# A nanobody against a PadR-type regulator, swap by swap

The starting design is a nanobody that rests mainly on its CDR3, laid across loops and strands of the target, a transcription regulator PadR N-terminal domain-containing protein.

Target: MEDKVLRKLFLGFIQIHILHHASEHPIFGLWMLEELKEHGYNISAGTLYPILHSMEADGLLRKEEQNVDGKIRKYYSTTEKGASVLKEARLKAYELFKEIKE

Starting nanobody: QVQLVESGGGSVQAGGSLRLSCAASGNLSNIYTMGWFRQAPGKEREGVAALSRKRGTTYYADSVKGRFTVSLDNAKNTVYLQMNSLKPEDTALYYCAASRYPGADVLRSESLSAYWGQGTQVTVSA

Modelled complex:
Amino acid sequence: MEDKVLRKLFLGFIQIHILHHASEHPIFGLWMLEELKEHGYNISAGTLYPILHSMEADGLLRKEEQNVDGKIRKYYSTTEKGASVLKEARLKAYELFKEIKE
Amino acid sequence: QVQLVESGGGSVQAGGSLRLSCAASGNLSNIYTMGWFRQAPGKEREGVAALSRKRGTTYYADSVKGRFTVSLDNAKNTVYLQMNSLKPEDTALYYCAASRYPGADVLRSESLSAYWGQGTQVTVSA
């Protein structure tokens, strides 16, 4: 991601993706990296993990830890506050798309 | 709240095939992954195959890759395990399981599965 404006926009879109998927089931970092790659986002663990941490600190995600195959896995789920943000984001994204599409 | 009922187990000679079914009922709204585990006599229960209900993504233990196929009939809320080229070491009690967690982790930790069937026996003779 080389353009500064596009990078900022895509980091915002990535957070919406995170809220969406974490509202359907608990997610973890590697899972989300692969999911974002399938949507065409080239994002590193070094960028994604601080975003997850920041979203948890802001109360948008709740973290839980589980022992998976001898390793501690951090899972994130969307909170009620996060779900409210996601609902607003969906409405704005839909209106934006309608406004700018051909 | 979720009930899982397996069927399709039985006895077969090595090289044969069996198809297991697991019918799910109840409130499935928080179930993301369904899968199969097995427990051979004297061994720990191990993950065999799992499927993500929404995306259709499948996961397999290395020991069954290429021989077993997991699939889902969403209309019937039924997950299947097609077992081909069966070997004596596939002999086990096979359990259906359901989880809120992603399938990539479910096979590696049975503690992530909240719901379990009673099991169906598969016996493969040499």
């Amino acid at each position: 991601m080389e353009d500064k404006v596009l990078r900022k926009l895509f980091l915002g879109f990535i957070q919406i993706h995170i809220l969406h998927h974490a509202s359907e089931h608990p997610i973890f970092g590697l899972w989300m990296l692969e999911e974002l790659k399938e949507h065409g986002y080239n994002i590193s663990a070094g960028t994604l993990y601080p975003i997850l941490h920041s979203m948890e600190a802001d109360g948008l995600l709740r973290k839980e830890e589980q022992n998976v195959d001898g390793k501690i896995r951090k899972y994130y789920s969307t909170t009620e506050k996060g779900a409210s943000v996601l609902k607003e984001a969906r409405l704005k994204a839909y209106e934006l798309f309608k406004e700018i599409k051909e | 709240q979720v009930q899982l009922v397996e069927s399709g187990g039985g006895s077969v000679q090595a090289g044969g095939s069996l198809r297991l079914s697991c019918a799910a009922s109840g409130n499935l709204s928080n179930i993301y992954t369904m899968g199969w585990f097995r427990q051979a006599p004297g061994k720990e229960r191990e993950g065999v195959a799992a499927l993500s209900r929404k995306r259709g993504t499948t996961y397999y233990a290395d020991s069954v890759k290429g021989r077993f196929t997991v699939s889902l009939d969403n209309a019937k809320n039924t997950v299947y395990l097609q077992m081909n080229s069966l070997k004596p070491e596939d002999t086990a009690l096979y359990y259906c399981a359901a989880s809120r967690y992603p399938g990539a982790d479910v096979l590696r930790s049975e503690s992530l599965s909240a719901y379990w069937g009673q099991g169906t026996q598969v016996t493969v003779s040499a």

Numbering runs sequentially along each chain, with no antibody scheme. All structures and outcomes here are computed, and no affinity has been measured.

In CDR3, Arg100, Tyr101 and Pro102 gather around the target's Pro26, while Asp105 pairs with target Arg73 and the stretch from Arg108 to Leu112 follows target residues Gln66 to Asp69. CDR1's Tyr32 leans on target His25. From CDR2, Lys54 and Arg55 reach the target's helical Glu24 and Glu35.

## CDR3 and its neighbouring loops

Round 1 tries R100K+P102W+S113A, and the modelled interface improves. Lys100 keeps arginine's contact with target Pro26 and its salt bridge to Glu64. Trp102 lies against the target's Phe28 and Trp31 as proline did, but leaves Pro26, and binder Asp105 comes off Phe28. Position 113 makes no lasting contact either way. A broad indole plausibly suits this aromatic patch, though no swap is isolated. This variant becomes the parent sequence.

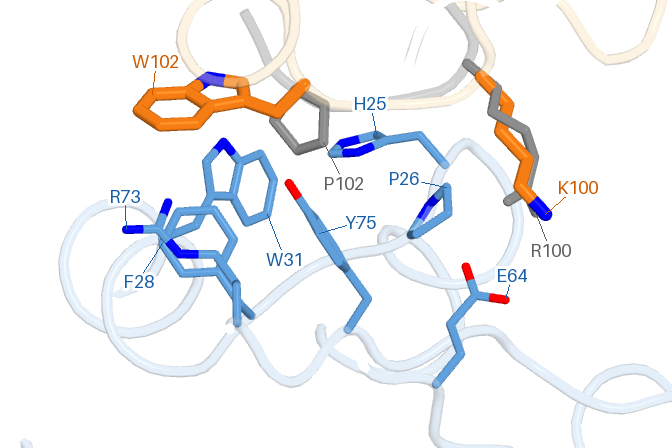
P102W and R100K near target Pro26, Phe28, Trp31 and Glu64, with old side chains gray, new ones orange and target residues blue. Throughout, dashed lines are the polar contacts of just the one model drawn; a bond that most other predictions lack is treated as absent in the text.

With D105A+R108K+L112I, round 2 ranks far worse. The variant has no reliable placement on the target. In the parent, Asp105 pairs with target Arg73 and hydrogen-bonds to Tyr75, Arg108 rests on Asp69, and Leu112 on Gln66. Alanine cannot make aspartate's polar bonds, which makes it a suspect, but the other swaps may contribute.

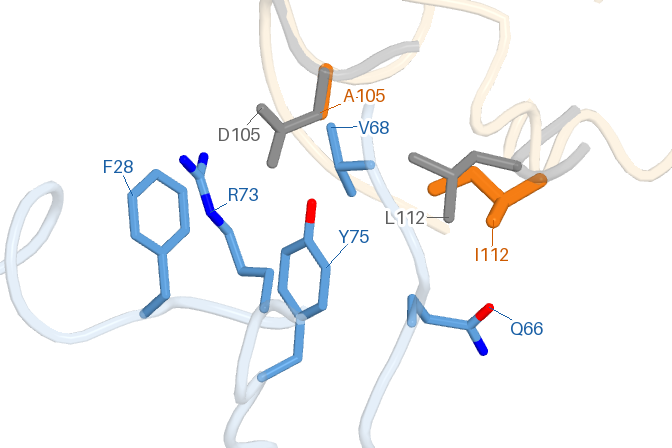
D105A and L112I laid onto the parent's pose, near target Gln66, Val68, Arg73 and Tyr75.

Round 3, R55D+W102A, ranks worse. Arg55 bridges to the target's Glu35 and Glu38 in the parent, whereas aspartate, carrying their own charge, finds no stable partner. Ala102 likewise loses Phe28 and Trp31. Either loss could explain the drop.

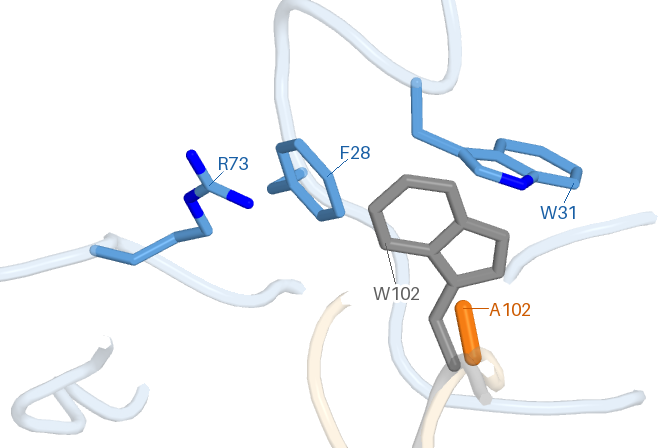
W102A beside target Phe28, Trp31 and Arg73.

In round 4, K100R+W102A makes the modelled interface deteriorate sharply. Arg100 retains lysine's contacts, but Ala102 only grazes target His25 and Trp31. Binder Asp105 returns to Phe28, apparently without making up for the missing indole.

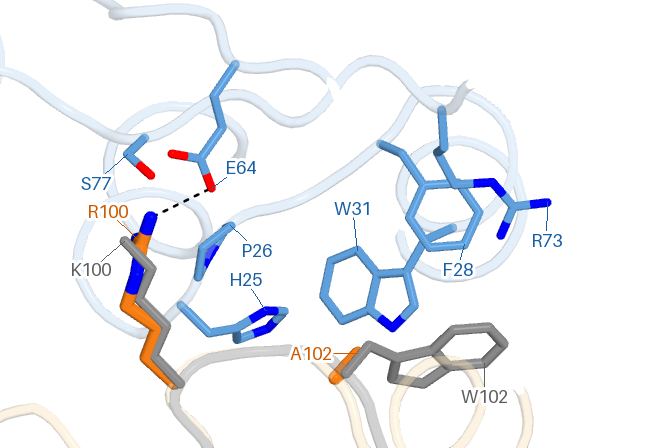
K100R and W102A among target Pro26, Phe28, Trp31 and Glu64.

Round 5 uses K100R+W102A+A113Y and ranks worse than the parent sequence. Arg100 holds the same partners, Ala102 sits on target His25 instead of the aromatic pair, and Tyr113 stays clear of the target. Binder Ser111 gains a hydrogen bond to the backbone of target Asn67, while Tyr101 stops packing on Glu64. The fall is smaller than in round 4, so any help from Tyr113 is presumably indirect.

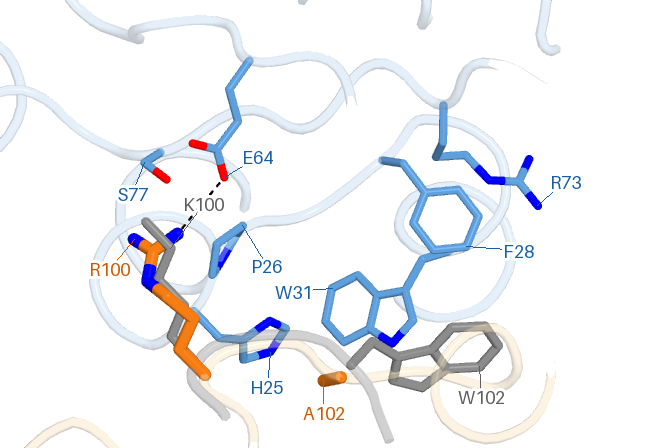
K100R and W102A with target His25, Pro26, Phe28, Trp31 and Glu64.

## CDR3 along the target's strands

Y101T is the only swap in round 6, and the modelled interface deteriorates badly. Tyr101 nestles among the target's Pro26, Glu64, Gln66 and Tyr75, hydrogen-bonding to Glu64 and Gln66. With threonine, no dependable pose emerges. It keeps a hydroxyl, but probably lacks the reach and flat surface to span this site.

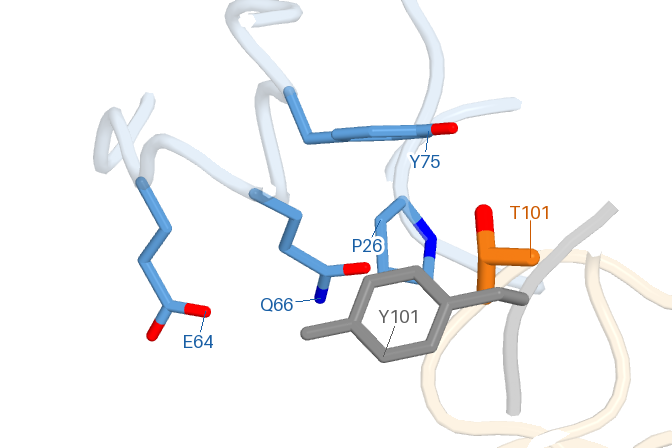
Y101T among target Pro26, Glu64, Gln66 and Tyr75.

Round 7 brings R108S+L112T, which ranks far worse. The binder's position becomes uncertain. Both swaps shorten side chains that cover the target, Arg108 at Asp69 and Leu112 at Gln66. Serine removes a positive charge near target Arg73, but any relief evidently fails to save the pair.

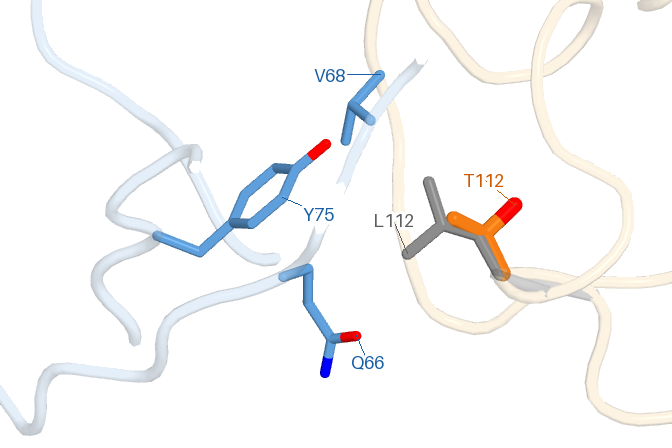
L112T superimposed on the parent's pose, by target Gln66, Val68 and Tyr75.

## CDR1 and CDR2 alongside CDR3

The modelled interface deteriorates steeply in round 8, with Y32E+W102M+R108Y. No convincing pose remains to inspect. The swaps replace the ring on target His25, the indole on Phe28 and Trp31, and the positive charge by Asp69, so blame cannot be assigned.

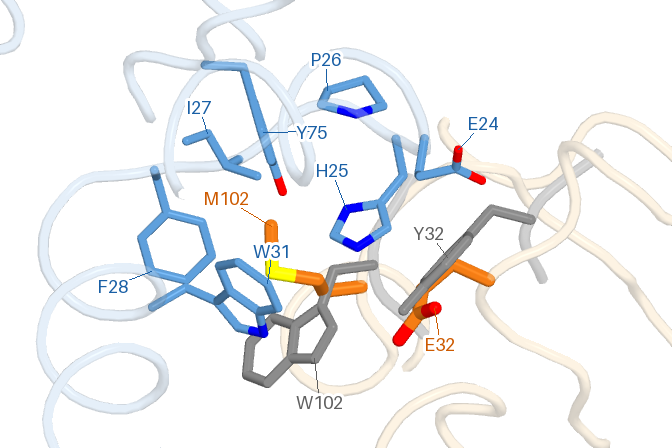
W102M and Y32E near target Glu24, His25, Phe28 and Trp31.

Round 9 combines R55G+K100R+W102A and ranks far worse. Gly55 has no side chain to reach target Glu35 and Glu38, Ala102 loses the aromatic patch, and Arg100 again preserves its contacts. Round 4 falls heavily without R55G, so this says little about glycine itself.

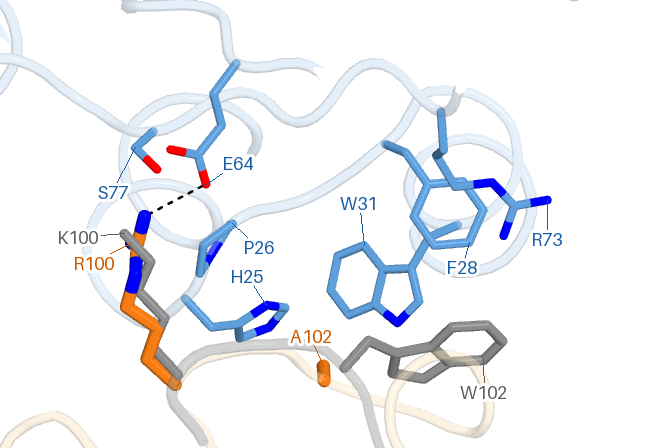
K100R and W102A facing target Pro26, Phe28, Trp31 and Glu64.

Y32E on its own ranks worse in round 10. Glutamate still lies against target His25, as tyrosine does, so the contacts don't explain the decline. A negative charge may be unwelcome near target Glu24.

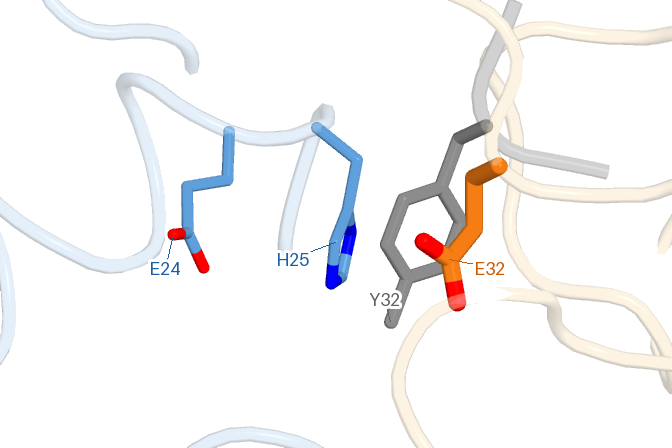
Y32E next to target Glu24 and His25.

For round 11, Y32I+R55T+D105T, the result is a far worse ranking. The model cannot place this variant with confidence. Besides changing the contact with target His25, it removes the charges that pair with Glu35, Glu38 and Arg73. Neutral threonines cannot rebuild those salt bridges, a plausible but unisolated cause.

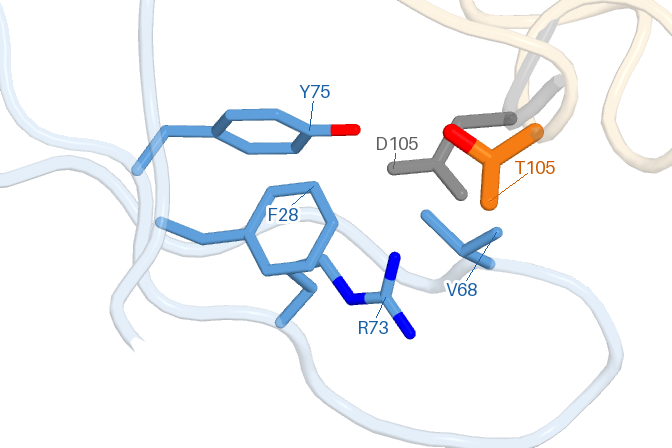
D105T overlaid on the parent's pose, with target Phe28, Val68, Arg73 and Tyr75.

Round 12 pairs Y32T+K100R, and the modelled interface deteriorates. Thr32 stays on target His25. Arg100 keeps Pro26 and Glu64 but now approaches the target's like-charged Arg62. Binder Trp102 shifts off Phe28 and onto His25, while Asp105 picks up Phe28. Repulsion or the displaced indole could be responsible.

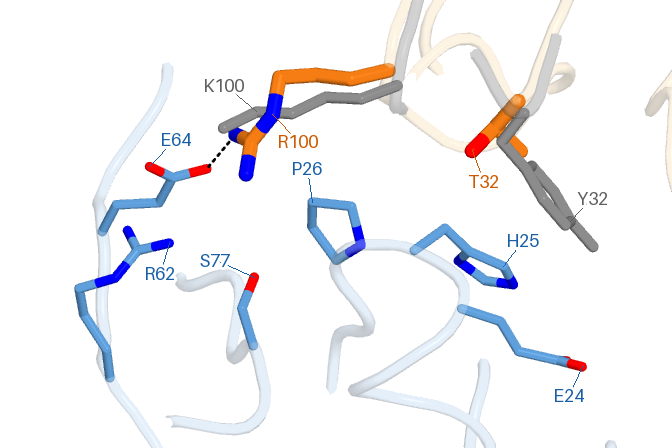
K100R and Y32T near target His25, Pro26, Arg62 and Glu64.

## The CDR3 edge by Gln66

S109K, in round 13, ranks better. Like serine, lysine hydrogen-bonds to the backbone of target Asn67 and rests on Val68, but the longer residue also bonds to Gln66. Elsewhere, binder Tyr32 gains packing and a hydrogen bond with target Trp31, and Trp102 meets Arg73. Lys100 gives up its bridge to Glu64, and Tyr101 lets go of Gln66. The benefit may therefore reflect a wider resettling as well as the new bond. S109K joins the parent sequence.

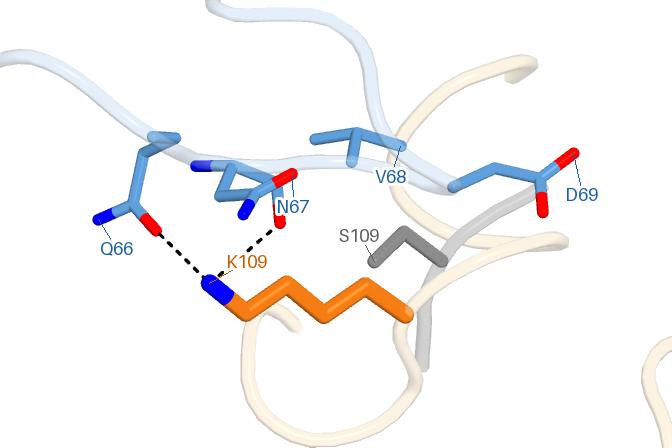
S109K along target Gln66, Asn67, Val68 and Asp69.

Round 14 tests L112H, which ranks far worse. Leucine lies against target Gln66, and with histidine there is no trustworthy pose. Isoleucine and threonine also appear in poorly ranked combinations, so leucine's particular nonpolar shape may matter, either for this contact or for supporting the loop.

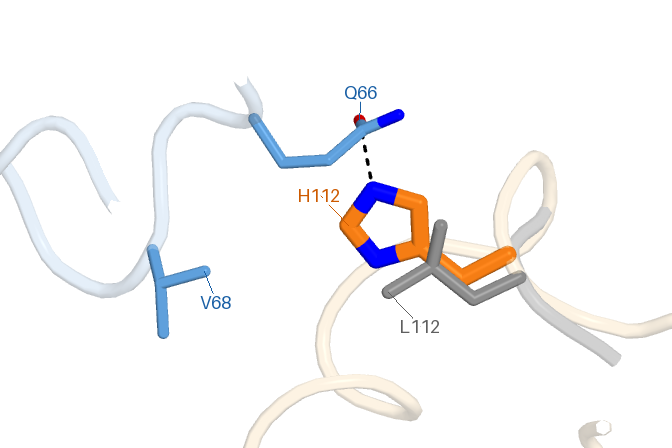
L112H beside target Gln66 and Val68.

## CDR1 and CDR2 against the helices

K54R leaves the ranking about unchanged in round 15. The parent's Lys54 hydrogen-bonds to target His21 and bridges to Glu24, whereas arginine packs on His21 and Glu35 and moves the bridge to Glu35. Binder Tyr32 loses its packing on Trp31, and Arg108 comes close to the target's positive Arg73. It looks like an even trade, and the swap is not kept.

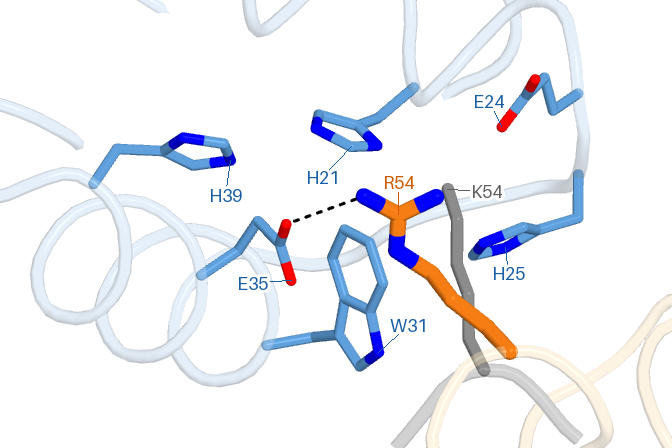
K54R among target His21, Glu24 and Glu35.

In round 16, Y32A also ranks about the same. Alanine still touches target His25 but gives up tyrosine's packing and hydrogen bond with Trp31. Those contacts seem to add little in this parent, which stays as it is.

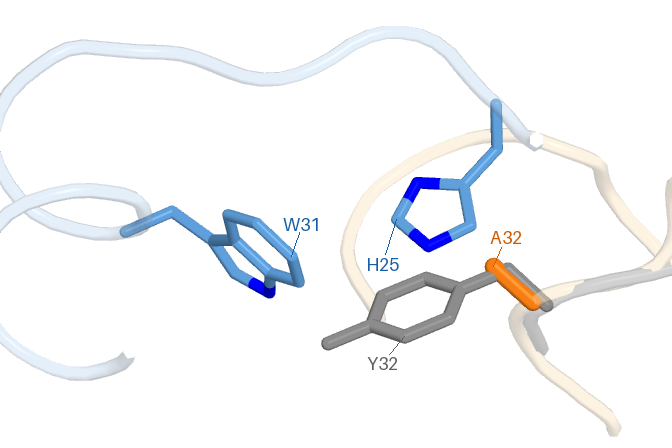
Y32A by target His25 and Trp31.

Round 17 introduces S52D+K54H, and the modelled interface improves. Neither serine nor aspartate at 52 holds a lasting target contact. His54 exchanges lysine's links to target His21 and Glu24 for a hydrogen bond to Glu35. The compact ring may fit better there, or Asp52 may help shape CDR2, and the two effects cannot be separated. Both swaps are kept.

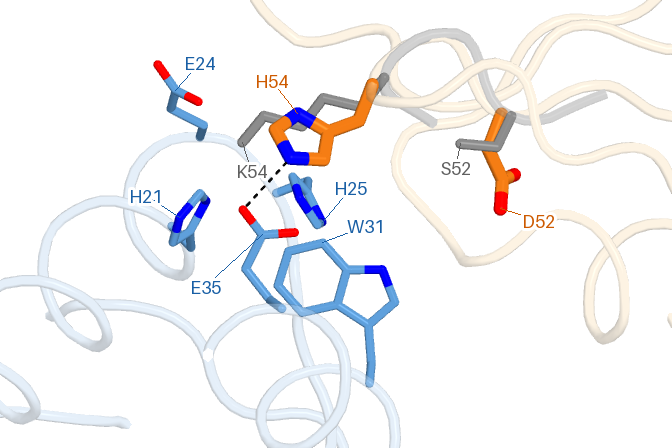
K54H and S52D near target His21, Glu24 and Glu35.

## The whole interface

The best design comes from round 17 and carries S52D+K54H+R100K+P102W+S109K+S113A. It ranks far better than the start, with a confidently predicted interface.

Final nanobody: QVQLVESGGGSVQAGGSLRLSCAASGNLSNIYTMGWFRQAPGKEREGVAALDRHRGTTYYADSVKGRFTVSLDNAKNTVYLQMNSLKPEDTALYYCAASKYWGADVLRKESLAAYWGQGTQVTVSA

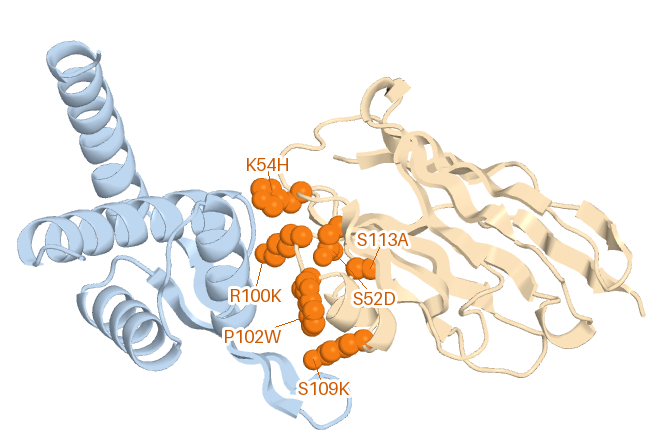
The final complex, with the target pale blue, the binder pale orange and side chains that differ from the start as orange spheres.

The predictions favor an aromatic core in CDR3. Tyr101 fills the site formed by target Pro26, Glu64 and Tyr75, while Trp102 ends up against Phe28, Arg73 and Tyr75. Avoid shrinking either: threonine at 101 is very costly alone, and every variant replacing Trp102 ranks worse, though always with other swaps present.

Along the strands, the predictions favor Leu112 on target Gln66, where histidine should be avoided, and Lys109 reaching Gln66, Asn67 and Val68. Keeping Asp105 opposite Arg73, Arg108 by Asp69 and Lys100 on Pro26 also looks prudent, although that evidence comes only from combinations.

At the helices, the favored arrangement offers target Glu35 a positive charge from Arg55 and a hydrogen bond from His54, the latter tested only alongside Asp52. Position 32 can do without its ring in the later parent, but an acid there is best avoided.